Scientist: The target is a polyketide cyclase from Novosphingobium, possibly a single domain of it: MMKAYALAMAAGLAAWGSPAMAETPAYQTIHLEQDVARPAAQVWARIGRFCDIGEWLHAPCRLVAGKDGEVGAVRDLNNGRVIEVIVGRTDLSYTYAMPDGMVEGQAFYHGNLAVVPVTKSTSRLVYSILYMDKGAGDEAGIKERREKRVQRFGEALKTMKALSEAKRDK

The starting minibinder is: MKTVDELMKEYGLDPEELQDDPEFQAEFEEYKKAIEEAGLLLNPDASWKEFLVYKLYMMELKERNRKRR

Colleague: Every structure and every effect on binding here is a computational prediction, not a measurement.

Scientist: Does the binder's E27V variant bind less well than the starting design, our baseline?

Colleague: Yes, less well, by prediction. Glutamate lies against target A10 and L13, while valine meets target W16 in a shifted pose. Binder M59 also loses target Y5.

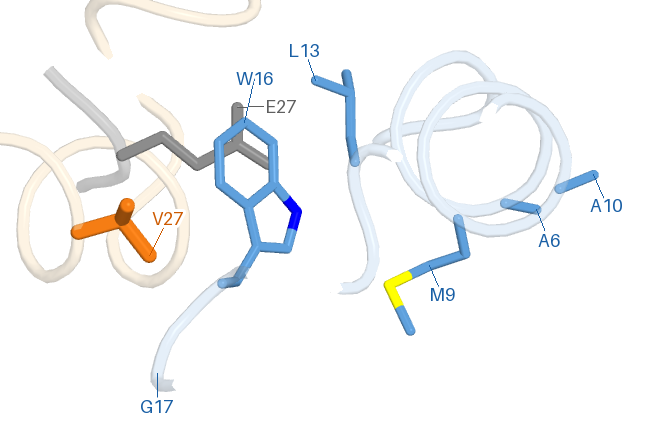
E27V, with the old side chain gray, the new one orange and target residues, including A10, L13 and W16, blue. Only one of the repeated predictions is pictured each time, with dashes for its possible hydrogen bonds; only those that persist from model to model count as bonds in the text.

Scientist: Does E27A reduce affinity?

Colleague: No, predicted affinity stays about level. Alanine also trades target A10 and L13 for W16, but binder L18, F24 and K55 join it there, perhaps compensating. The baseline stays.

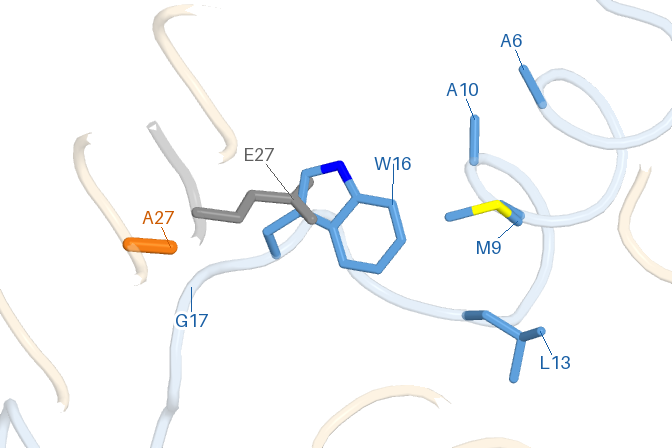
E27A with target A10, L13 and W16.

Scientist: I'm curious whether Y31F holds the target more firmly.

Colleague: No, far less firmly in the model. The tyrosine rests on target F108 and H110 and hydrogen-bonds to H110. Phenylalanine yields no reliable pose, suggesting that the missing hydroxyl matters.

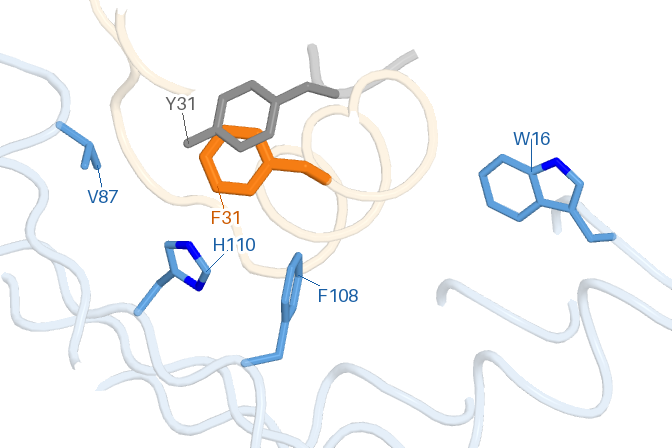
Y31F with target F108 and H110.

Scientist: Would E27I be a gain or a loss?

Colleague: A large predicted loss, with no trustworthy pose to replace glutamate's contacts. Isoleucine and valine both branch near the backbone, which may suit this binder helix poorly, whereas alanine fits helices well.

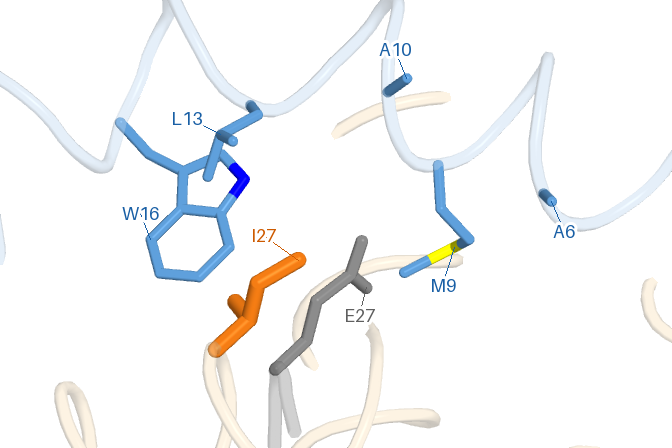
E27I with target A10, L13 and W16.

Scientist: Does M59R bind less well than the baseline?

Colleague: No, about as well, by prediction. Methionine touches target Y5 and M9, while arginine finds no lasting partner as the pose moves. Those contacts seem dispensable, but we keep methionine.

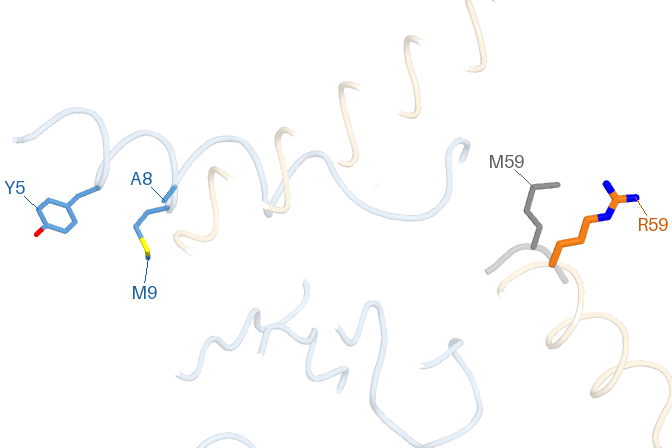
M59R with target Y5 and M9.

Scientist: Does Y57L lower affinity?

Colleague: Yes, predicted affinity falls sharply. Tyrosine covers target V74 and V85, and with leucine the binder has no dependable placement. These strand valines probably need a broad ring over them.

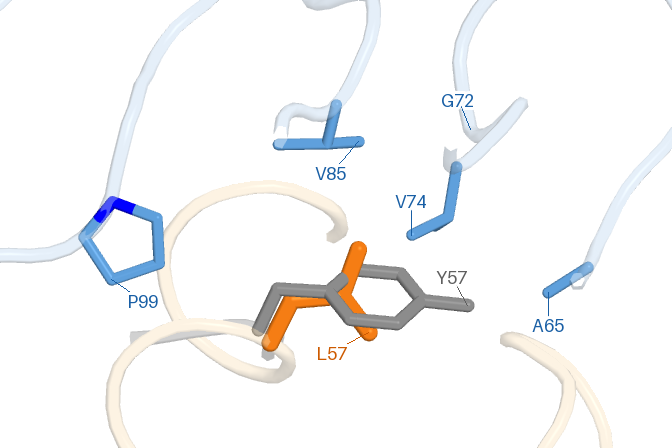
Y57L with target V74 and V85.

Scientist: Is the target held more firmly with E50M?

Colleague: Yes, more firmly in the model. Glutamate lies against target V71 and V87, while methionine settles on V87, G88 and T95. An uncharged, flexible chain plausibly suits this largely nonpolar patch. The pose also shifts, bringing binder A34 to target Y27 and binder L40 to target N112. E50M enters the baseline.

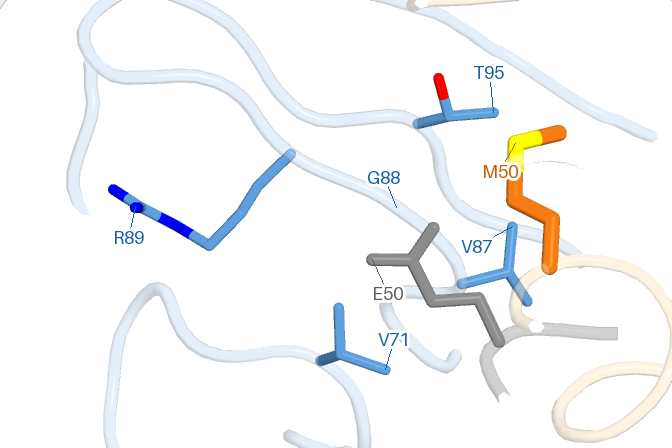
E50M with target V71, V87, G88 and T95.

Scientist: Is Y54S a gain or a loss?

Colleague: A heavy predicted loss. Tyrosine spans target A97, F108 and H110. Serine is probably too small to fill that space, and no credible pose emerges.

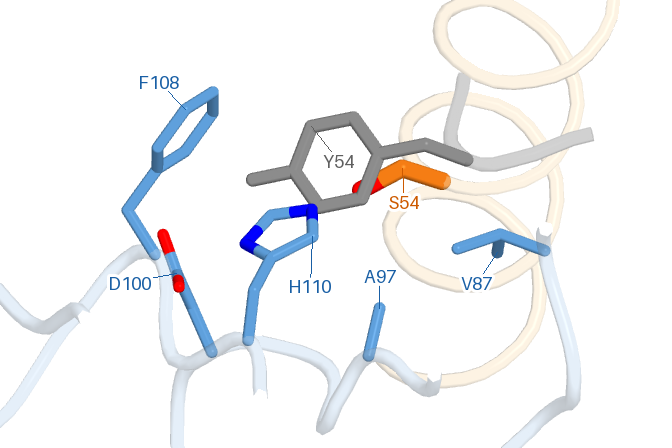
Y54S with target A97, F108 and H110.

Scientist: Does I35M weaken binding?

Colleague: No, it is predicted to strengthen it. Both side chains touch target H110, so that contact doesn't explain the gain. Methionine's flexibility may permit the adjusted pose, in which binder E30 hydrogen-bonds to target Y27, though binder L40 loses target L130. We carry I35M forward.

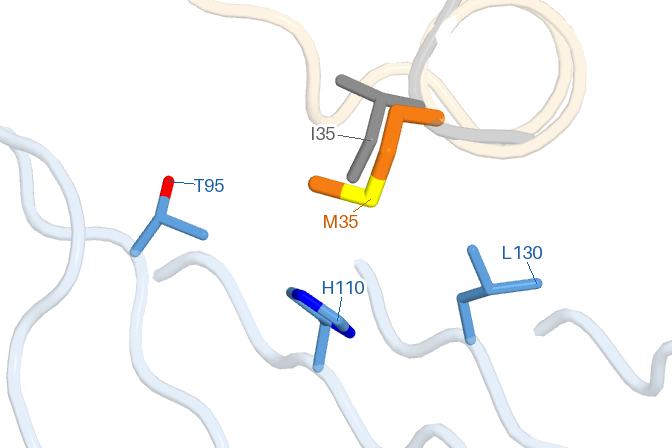
I35M with target H110 and L130, the old binder laid onto the new pose.

Scientist: Does M58Q reduce affinity?

Colleague: No, it raises predicted affinity. Methionine sits against target A97 and P99, while glutamine only grazes P99, and binder E30 loses its hydrogen bond. The benefit may be indirect, since the binder shifts and its M1 gains target V64, A65 and I83. M58Q joins the baseline.

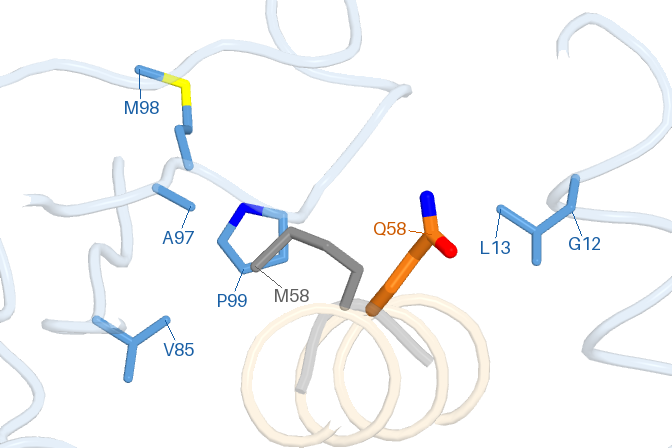
M58Q with target A97 and P99.

Scientist: I wonder whether E30K gives a firmer hold.

Colleague: No, the modelled hold is much the same. Neither side chain keeps a target contact in this pose, which may be why reversing the charge matters little. Glutamate stays.

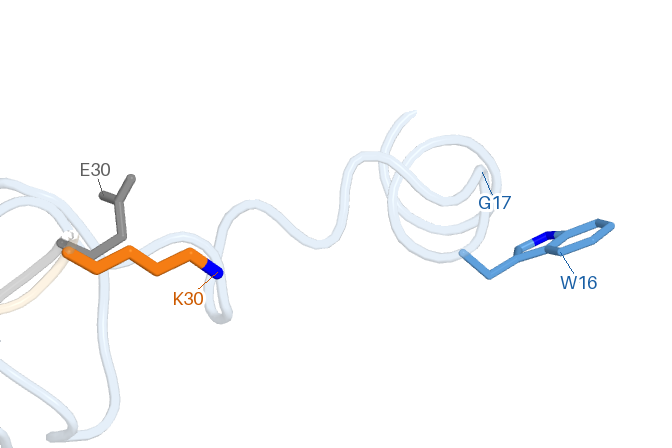
E30K with target W16 and G17.

Scientist: Would E10D help or hurt?

Colleague: Neither, by prediction. Aspartate keeps the charge on a shorter chain, and neither residue steadily engages the target. The baseline is unchanged.

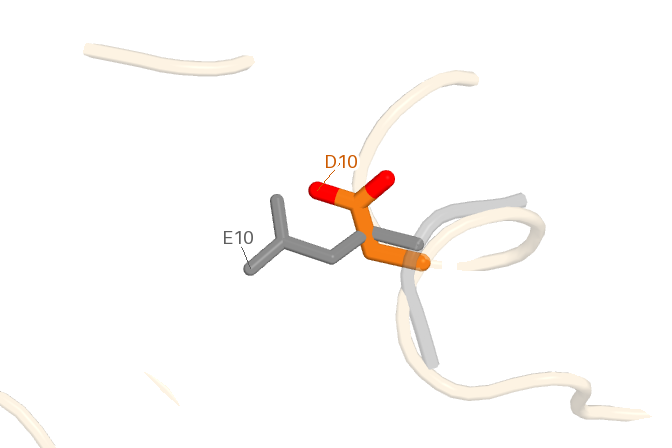
E10D, with no target residue close enough to be drawn.

Scientist: Does N65M bind less well?

Colleague: Yes, less well in the model. Asparagine hydrogen-bonds to D100 in a target loop. Methionine cannot, and leans on target G101 instead, while binder Y54 slips off target P99. The acidic D100 appears to prefer a polar partner.

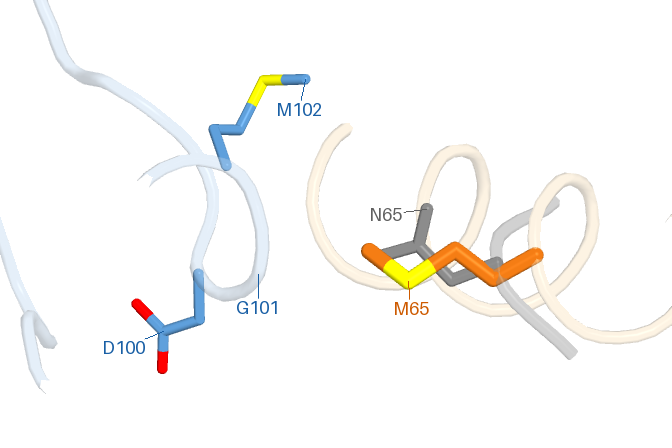
N65M with target D100 and G101.

Scientist: Does A34L cost any affinity?

Colleague: No, predicted affinity holds about steady. Leucine touches the same target Y27 and F108 as alanine, while binder M35 loses F108. The extra bulk seems tolerated without helping, so alanine stays.

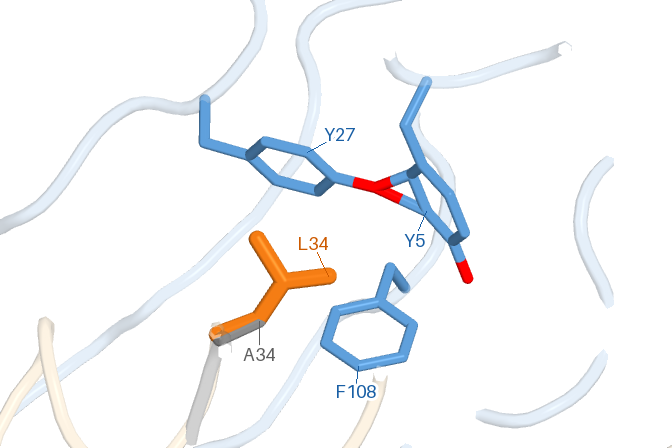
A34L with target Y27 and F108.

Scientist: Does Y54L leave the target more firmly bound?

Colleague: No, far less firmly, by prediction. Tyrosine now contacts target A97, P99, F108 and H110, whereas leucine loses F108 and only skims the others. A new hydrogen bond from binder Q58 to the backbone of target P99 doesn't make up for it. Taken with serine, this suggests the site needs a large aromatic ring.

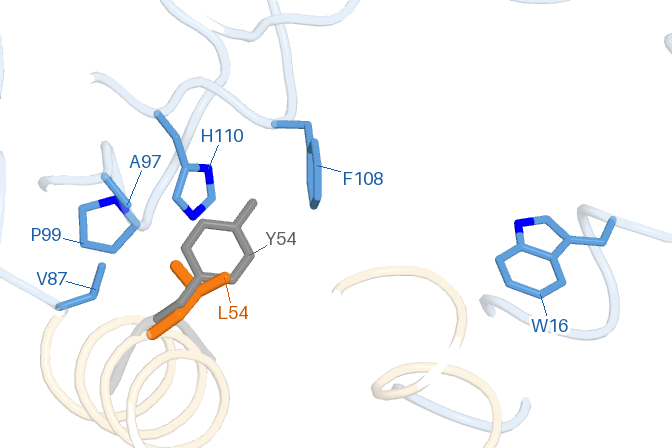
Y54L with target A97, P99, F108 and H110.

Scientist: Would L40F be a gain or a loss?

Colleague: A large predicted loss. This loop leucine nestles against target H110, N112, S128 and L130. Phenylalanine keeps those and adds T95, G111 and I129, but the pose moves and binder N65 loses its bond to target D100. The ring may be too bulky, displacing the binder despite the added contacts.

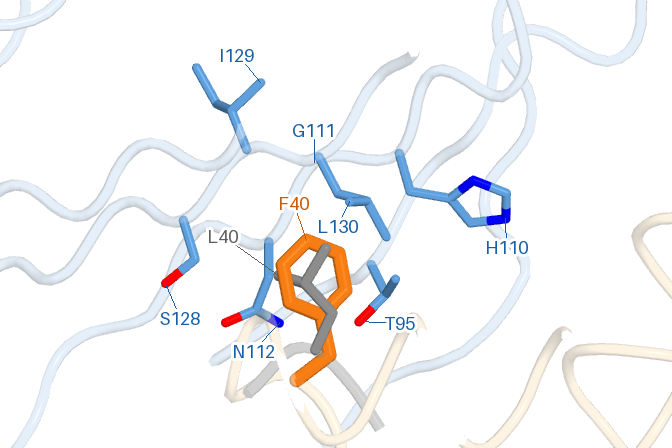
L40F with target H110, N112, S128 and L130.

Scientist: On the present baseline, does E27A bind less well?

Colleague: No, again about as well in the model. Glutamate now only brushes target M9 and alanine has no regular partner, so there seems little to lose. We keep glutamate.

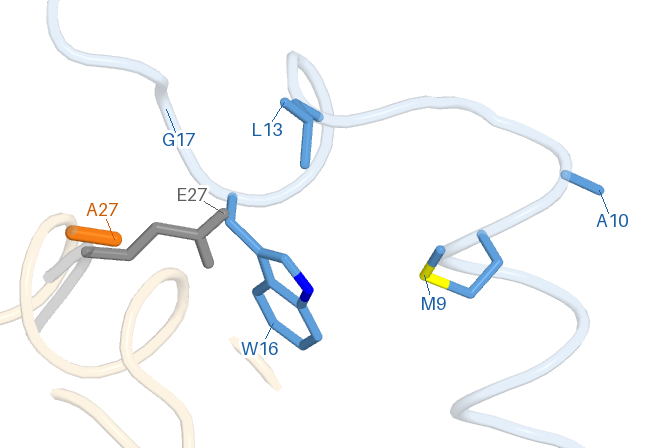
E27A with target M9, A10 and L13.

Scientist: Does M1L in the binder reduce affinity?

Colleague: Yes, the predicted drop is steep. Methionine lies across target V64, A65, V74 and I83, which leucine hardly reaches. Being hydrophobic is apparently not enough here, and the longer, unbranched chain probably matters.

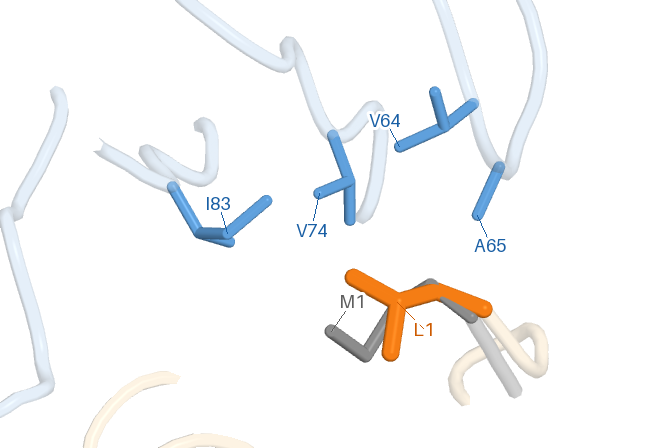
M1L with target V64, A65, V74 and I83.

Scientist: I'm curious whether L42A tightens the hold.

Colleague: No, the predicted hold is about equal. Leucine touches target T90 and N112, while alanine keeps only faint contact with T90. That packing seems to contribute little, and the baseline stands.

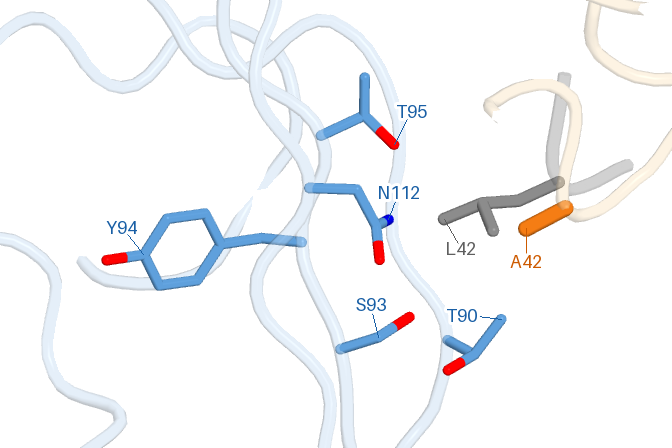
L42A with target T90 and N112.

Scientist: Which candidate is best overall?

Colleague: The one carrying I35M+E50M+M58Q, which has a confidently modelled interface and is predicted to bind far better than the start: MKTVDELMKEYGLDPEELQDDPEFQAEFEEYKKAMEEAGLLLNPDASWKMFLVYKLYQMELKERNRKRR

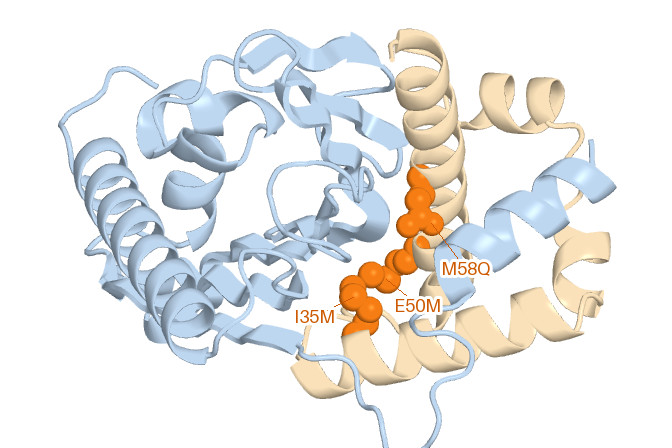
The final complex, with the target pale blue, the binder pale orange and side chains that differ from the start as orange spheres.

Scientist: So what does this target want from a binder?

Colleague: The predictions favor tyrosines at binder positions 31, 54 and 57. Y31 hydrogen-bonds to target H110, Y54 fills the space among target A97, P99, F108 and H110, and Y57 covers target V74 and V85.

Around them, they favor binder methionines at position 1 against target V64, A65, V74 and I83, at 35 beside target F108 and H110, and at 50 on target V87 and T95. Binder position 40 prefers leucine to phenylalanine, 58 prefers glutamine to methionine, and 65 suits a hydrogen-bond donor facing target D100. Binder positions 10, 30, 34, 42 and 59 tolerate the replacements tried.

The predictions argue against shrinking the key tyrosines, removing the Y31 hydroxyl, shortening binder M1, crowding position 40, or placing valine or isoleucine at position 27.